# Designing a minibinder for an archaeal CopG domain protein

A phenylalanine projects from one of the target's helices and meets the first two helices of an 83-residue minibinder, whose third helix lies over a neighbouring patch of strands and helix. The target is a ribbon-helix-helix CopG domain-containing protein from a Thermoproteota archaeon. All structures and binding effects described here are computed, not measured in a laboratory.

Target sequence: MAEEREGEFREERKKDVTIRGVDSDLYDRAAEIARRTGKTIGEVINEALGLFIDLTEGTRSGIQPLVDSAKEAGRRIGERLTSAVPTVISDLEEIEVTKADLEQFGRRVVFQNIDRLVFADDVDAETFDRYVALIRNCDEVRPPKGVSKLLVLSKCRRVERLVAQ

Starting binder: SQQQQQQLQELERQFAEAAEAYGRLLEALEEEEEDEEEVEELAARAINLALNFSFNNLAFQKQPGSPAAQLLSIARGRRRQQQ

Predicted structure:
């Protein structure tokens, strides 16, 4: 029954599942993180796995670029590499990001677990699309005025409020 | 630092391996692979690699001087200069 529905029908629905073949060391790491942070083991696992799910569902036709980027990085041993690893900025009450901030940083960013994420209105569609990989598990996001709502939503996963303007 | 550069290089290797494993799983699901044991093995591999990468990446990004710390410094340093 649930497998007949596509994922956006059940935002807060969770299933109790047994994941077979998971390394015991990784499960133990998840349990330790859960104890330290007050999260359930399931919440820790969902956060750790959600990056790939969110990236790949948003870029399904683009899996080959992820593989190609990673292979290229591995072949340039000892060189300064353009990182294929997503930069994750996480666990903040608030951050405001401008076009200049994104361009000066120069790498793709995942914003997650942020109470209030604000994009300055100078952030244009090209900059947003190029440097914002994902916005996930955030309470309030104020998108830049000059970027279409469709583009912004394409980057969002589990955002409580998207504040216009 | 040289240690953070080495950590980043290892993280990139782990990301590549996880991304490739996940991509293979997605291809099998889209092609409706009939061998359920093979799909289960692909899923288990993708999950293990993704967990390993994600836990290591999150720990790395919390370190001072990491890429995430650099972006935070850029955004908040702008605010300090305005004061």
């Amino acid at each position: 029954m649930a497998e007949e529905r596509e994922g956006e029908f059940r935002e807060e629905r969770k299933k109790d599942v047994t994941i077979r073949g998971v390394d015991s060391d990784l499960y133990d790491r998840a349990a330790e993180i859960a104890r330290r942070t007050g999260k359930t083991i399931g919440e820790v696992i969902n956060e750790a796995l959600g990056l790939f799910i969110d990236l790949t569902e948003g870029t399904r036709s683009g899996i080959q670029p992820l593989v190609d980027s990673a292979k290229e990085a591995g072949r340039r041993i000892g060189e300064r590499l353009t990182s294929a690893v997503p930069t994750v900025i996480s666990d903040l009450e608030e951050i405001e990001v401008t076009k200049a901030d994104l361009e000066q940083f120069g790498r793709r960013v995942v914003f997650q677990n942020i109470d209030r994420l604000v994009f300055a209105d100078d952030v244009d569609a090209e900059t947003f699309d190029r440097y914002v990989a994902l916005i996930r598990n955030c309470d309030e996001v104020r998108p830049p005025k000059g970027v279409s709502k469709l583009l912004v939503l394409s980057k969002c996963r589990r955002v409580e409020r998207l504040v216009a303007q | 630092s040289q240690q953070q550069q080495q950590q980043l290089q290892e993280l990139e290797r782990q990301f590549a391996e996880a991304a490739e494993a996940y991509g293979r799983l997605l291809e099998a699901l889209e092609e409706e692979e009939e061998d359920e044991e093979e799909v289960e093995e692909l899923a288990a591999r993708a999950i293990n690699l993704a967990l390993n990468f994600s836990f290591n990446n999150l720990a790395f990004q919390k370190q001072p001087g990491s890429p995430a710390a650099q972006l935070l410094s850029i955004a908040r340093g702008r605010r300090r200069q305005q004061q």

Each round edits the working design, meaning the best binder so far. Target residues are always marked as such, and all others belong to the binder.

1. Does L71F improve or worsen binding? It is predicted to improve it, and F71 enters the working design. On helix 3, leucine touches target I89, F105 and V109. Phenylalanine keeps these partners and also reaches target V97, L102 and F111. The larger ring probably fills this hydrophobic pocket more completely, outweighing the contact that neighbouring L72 loses with target L92.

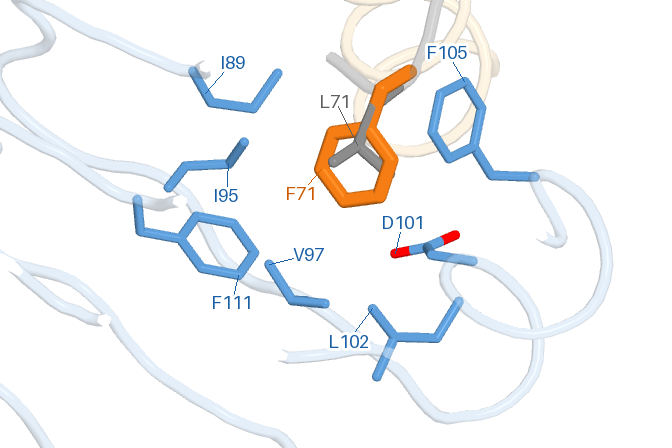
L71F is shown with the old side chain gray, the new one orange, and target residues including I89, V97, F105 and F111 blue. The close-ups each come from a single predicted structure, whose polar contacts are dashed; a bond that most other predictions lack is treated as absent in the text.

2. Does binding rise after Y22F and P67D? No, predicted binding falls, and both edits are dropped. On helix 1, either ring at position 22 touches target F52. Early in helix 3, aspartate keeps proline's contacts with target T87 and F105 and adds a salt bridge to target R107. The contacts do not explain the decline, though losing proline's rigidity or tyrosine's hydroxyl might.

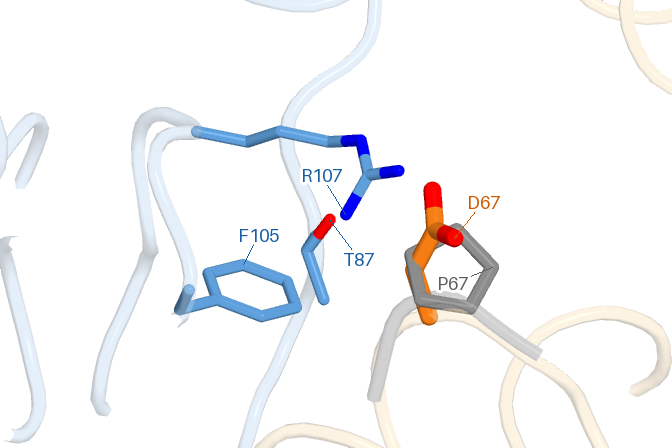
P67D is shown beside target T87, F105 and R107.

3. Would F71M damage the interface? Yes, binding is expected to suffer, so F71 stays. Methionine touches target I89, D101 and F105 but gives up target V97, L102, V109 and F111. Like the original leucine, it is hydrophobic yet covers less of the pocket, which suggests that the ring's size and shape matter.

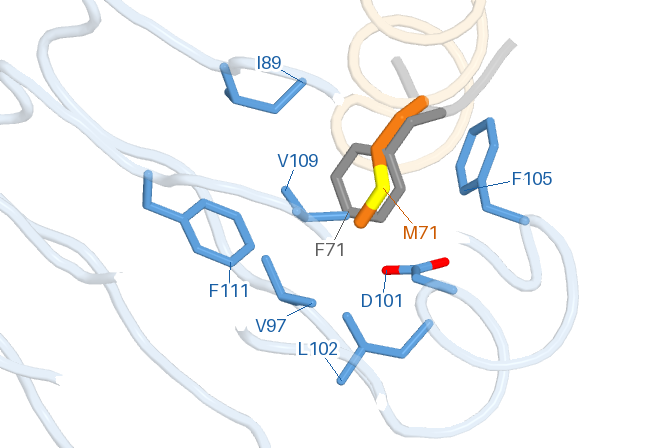
F71M appears among target I89, V97, L102, F105 and F111.

4. Is binding better or worse with E12I? Neither; the prediction looks neutral, and E12 stays. This helix 1 glutamate lies against target T82 and V85, whereas isoleucine meets target A70, L81 and V85. A hydrophobic side chain seems a natural match for these neighbours, but it may only exchange one modest set of contacts for another.

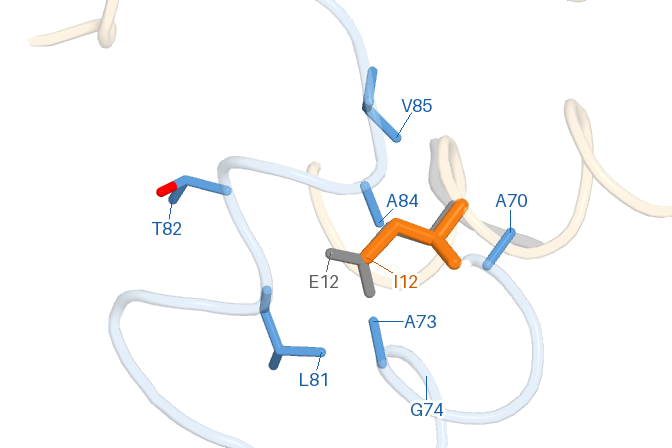
E12I is drawn with target A70, L81, T82 and V85.

5. Does E20W raise binding? No, modelled binding stays flat, and the edit is left out. Glutamate on helix 1 only grazes target V67 and A70, while tryptophan rests against both. Covering these small side chains may bury too little of the large ring to make a difference.

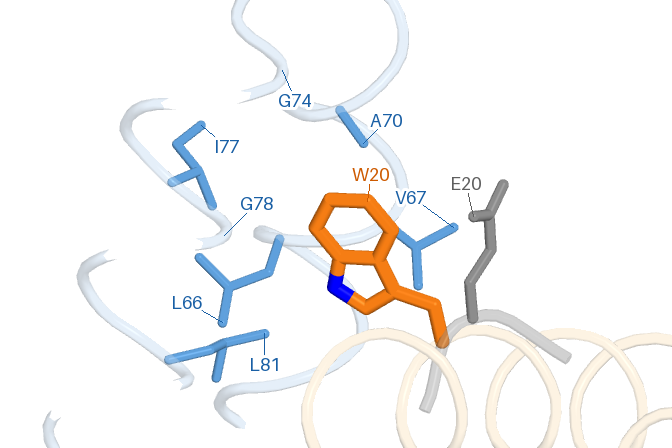
E20W is shown with target residues including V67 and A70.

6. Do A19W and N48L harm the interface? Yes, predicted binding suffers, and neither is kept. On helix 1, tryptophan replaces a scarcely engaged alanine and reaches target L55, T56, I77 and L81. On helix 2, leucine still touches target V22 and L26 but cannot reproduce asparagine's hydrogen bonds to the backbone of target G21 and D23 or to the target D23 side chain. Losing this polar attachment to a loop is a plausible cause, although the tryptophan could also contribute.

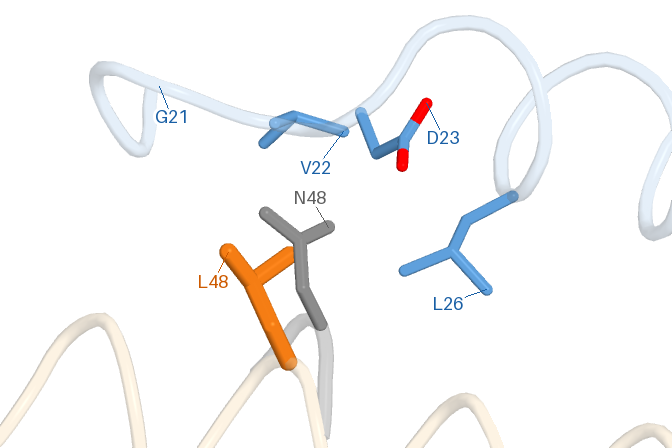
N48L appears beside target G21, V22, D23 and L26.

7. Do A19S and Q61A strengthen or weaken binding? They are predicted to strengthen it, and both join the working design. Serine at 19, like alanine, only skims the target around its F52. On helix 2, glutamine's hydrogen bond to the backbone of target P86 disappears, leaving alanine in faint contact with target V88. These contacts do not account for the gain, and neither edit can be credited alone.

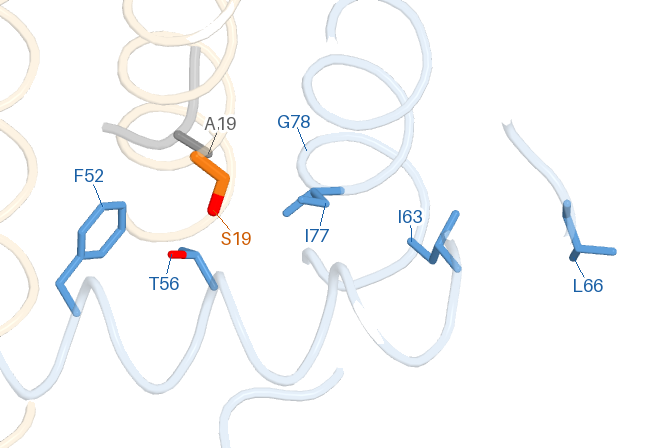
A19S is drawn with target F52, T56, I63, L66 and I77.

8. Does binding increase with F53L and I74L? No, computed binding falls, and the working design is unchanged. On helix 2, position 53 trades target L55 and V85 for target F52. On helix 3, position 74 keeps target F105 but loses target D101 and Q104. Both edits preserve hydrophobic character, so the cost probably lies in reach or shape at one or both sites.

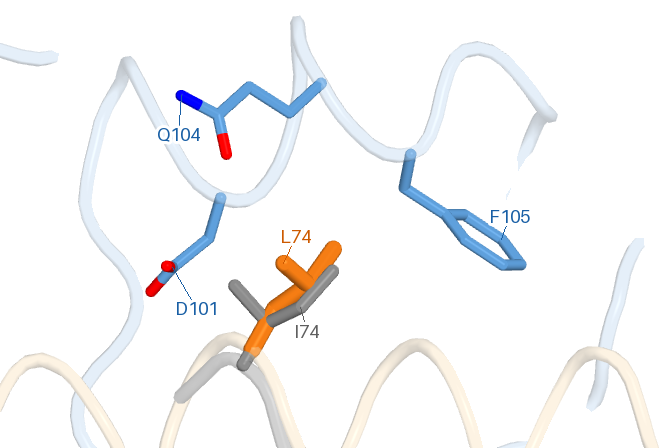
I74L is shown next to target D101, Q104 and F105.

9. Would S19H and I74H hurt the interface? No, binding is expected to hold, but with no gain neither is adopted. H19 makes firmer contact with target T56 than serine does. H74 loses target Q104 and F105 and only brushes target D101. Nearby, R78 loses its salt bridge to target D101, while backbone hydrogen bonds form with target E93 and E96. The gains and losses may cancel.

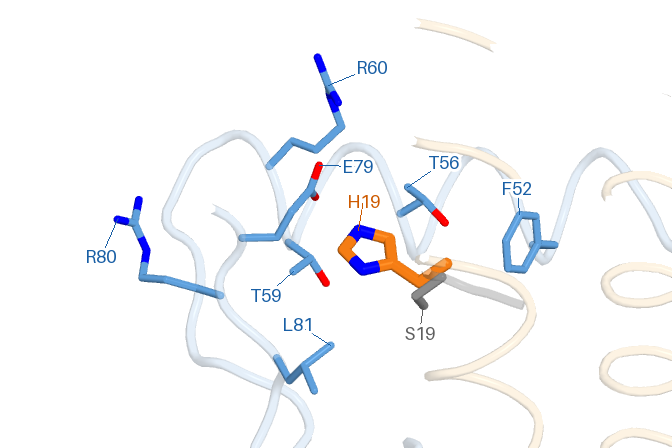
S19H appears with target F52, T56, T59 and R60.

10. Do A61W and F71L improve or worsen binding? They worsen it greatly in the prediction, and both are discarded. The binder shifts on the target. Position 61, formerly just within reach of target V88, now meets target L51, L55 and L81. Position 71 leaves its pocket for target L66, I77 and G78, and K62 loses its salt bridge to target D91. New bulk at 61, a weaker anchor at 71, or both may favor the displaced arrangement.

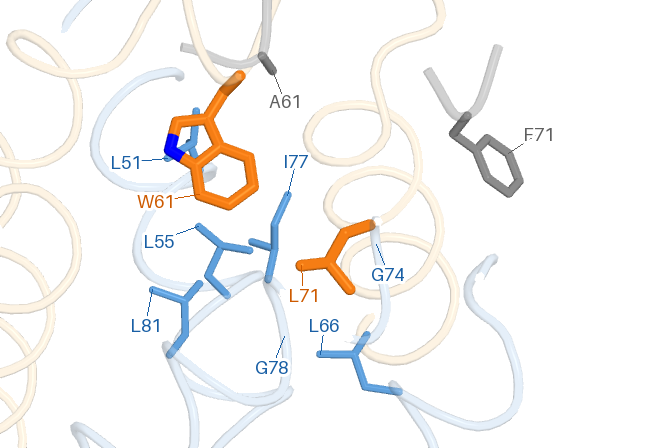
F71L and A61W are shown with the old binder laid onto the new pose, near target L51, L55, L66, I77 and L81.

11. Does binding rise after L8Y? No, it is predicted to stay level, and L8 remains. Early in helix 1, leucine hardly reaches target R107. Tyrosine lies against target V85 and R107, hydrogen bonding to the valine's backbone and to the arginine. These bonds may merely replace bonds to water at the edge of the interface.

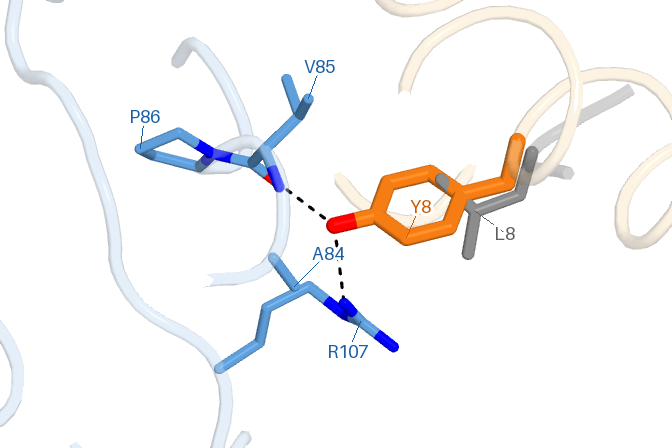
L8Y is drawn beside target A84, V85, P86 and R107.

12. Would E30D and A68L damage the interface? Yes, modelled binding suffers severely, and neither is kept. Position 30 on helix 1 has no lasting target contact in either form. On helix 3, alanine sits lightly against target T87, V88 and I89, but leucine ends up at target L55 as the binder shifts. E12 and F53 lose target V85, and K62 loses target D91. There may be too little room for leucine beside the strand, though the paired edits leave this unproven.

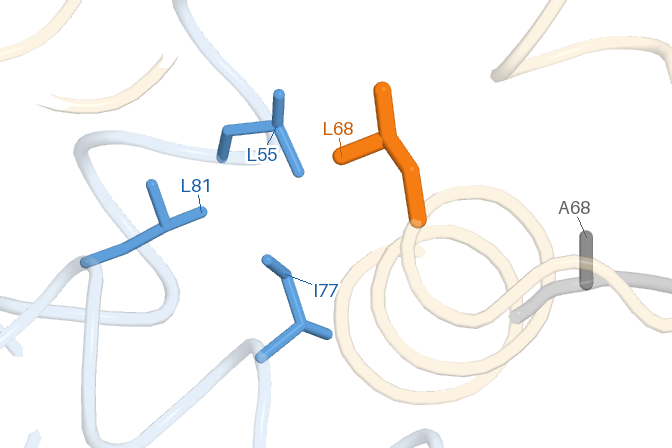
A68L is shown with the old binder laid onto the new pose, near target L55, I77 and L81.

13. Is binding better or worse with A16H and A50W? It is predicted to be far worse, so both alanines stay. On helix 1, position 16 swaps a faint contact with target G78 for a firmer one with target T82. On helix 2, tryptophan keeps alanine's contact with target F52, adds target L55 and hydrogen bonds to the backbone of target A48. However, F15 loses target F52 and L55, and A18 loses target F52. The large ring may be crowding helix 1 away from these partners.

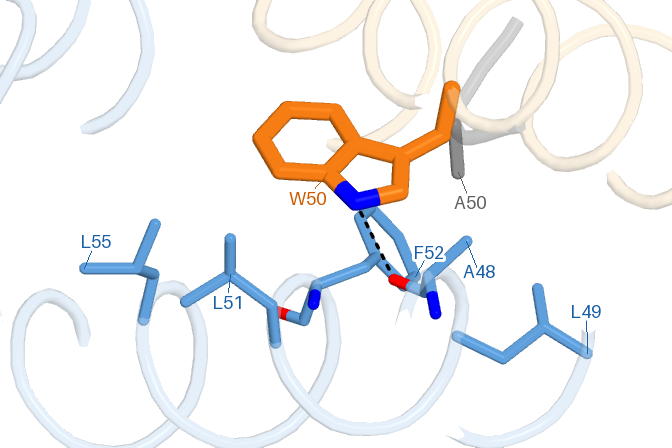
A50W appears among target A48, L49, L51, F52 and L55.

14. Does binding increase with N57W and A75V? Yes, predicted binding rises, and both enter the working design. On helix 2, asparagine only skirts target L51, V85, P86 and V88. Tryptophan settles against all of them, reaches target L55 and V110, and hydrogen bonds to the backbone of target P86. On helix 3, valine keeps alanine's contact with target I95 and adds target D101. An indole suits a hydrophobic hollow with a backbone oxygen available, but its contribution cannot be separated from the valine's.

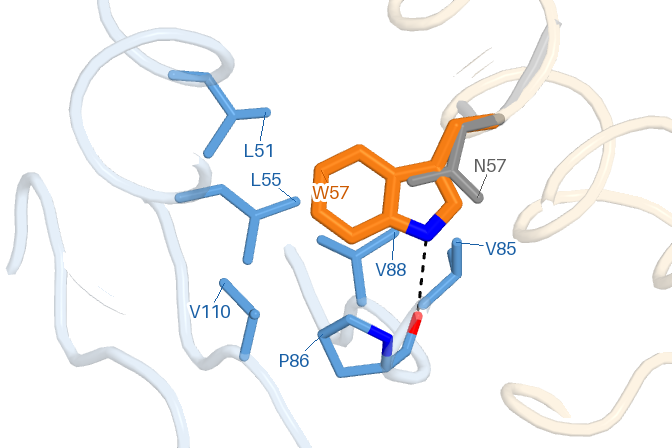
N57W is drawn with target L51, L55, V85, P86, V88 and V110.

15. Do F15H and A18Y harm the interface? Yes, binding is expected to suffer greatly, and both are dropped. On helix 1, F15 spans target F52, L55, T56, T59 and V85, while histidine retains only target F52. Tyrosine at 18 touches that same residue, as alanine does. Y22 also loses target F52 and I53, and I47 loses target L49. A more polar ring at 15 and extra bulk at 18 may together loosen this hydrophobic cluster.

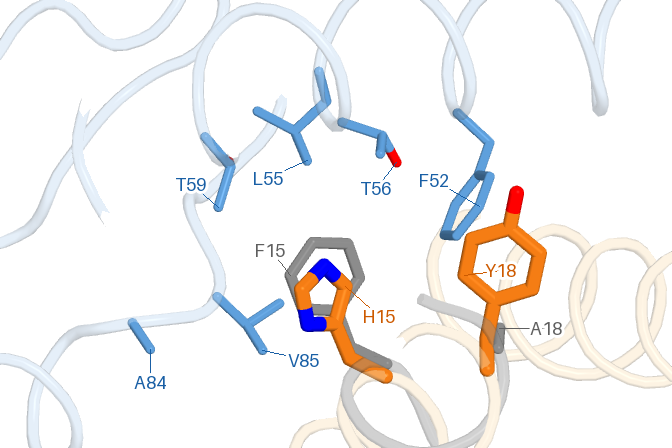
F15H and A18Y are shown with target F52, L55, T56, T59 and V85.

16. Do A43R and S54T strengthen or weaken binding? They strengthen it in the prediction, and both helix 2 edits are kept. Position 43 makes no persistent target contact before or after. Threonine stays against target A48 but lacks serine's hydrogen bond to its backbone. Farther away, R78 gains contact with target D101 and a hydrogen bond to the backbone of target E96. Threonine's extra methyl group might improve the fit, but the local contacts offer no clear explanation.

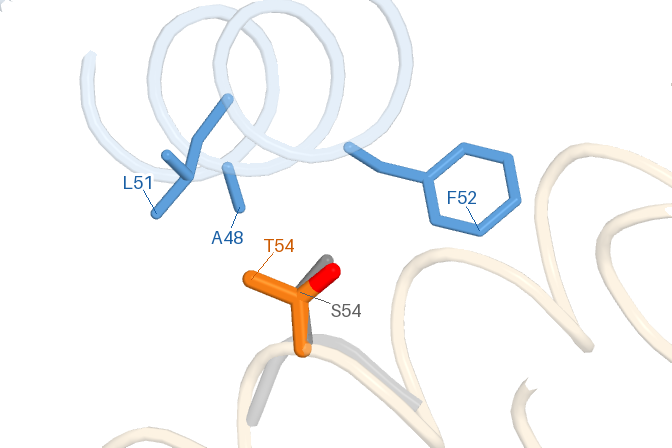
S54T appears beside target A48, L51 and F52.

The best design is the one from round 16, carrying A19S, A43R, S54T, N57W, Q61A, L71F and A75V. It is predicted to bind far better than the starting binder, and its interface is modelled with confidence.

Final binder: SQQQQQQLQELERQFAEASEAYGRLLEALEEEEEDEEEVEELRARAINLALNFTFNWLAFAKQPGSPAAQFLSIVRGRRRQQQ

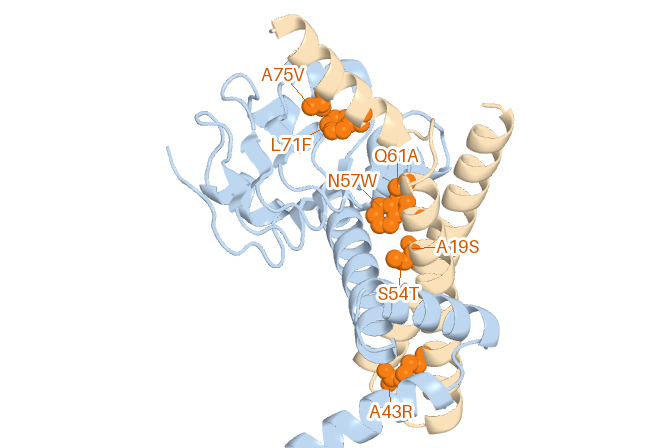
The whole final complex is shown with the target pale blue, the binder pale orange, and side chains that differ from the start as orange spheres.

What does this target want from a binder? The predictions favor aromatic side chains where there is hydrophobic space to fill. The clearest case is F71, which outperforms leucine and methionine in the pocket around target I89, V97, F105 and F111. W57, introduced together with V75, spans the region between target L51 and V88. F15, Y22 and F53 gather around target F52, with small alanines at 18 and 50, while binder L51 and F55 extend the hydrophobic face toward target I45 and I33.

The favored design also keeps polar attachments around this core. N48 hydrogen bonds to the target loop at G21 and D23, and N56 to target R29. K62 and R78 form salt bridges with target D91 and D101 respectively.

The predictions argue against bulky residues at 18, 50, 61 and 68, and against replacing F15, N48, F53 or P67, although each of these warnings comes from paired edits. Extra contacts at 8, 12 and 20 bring no predicted benefit. A larger side chain appears most useful when it fills available space and leaves the surrounding interface in place.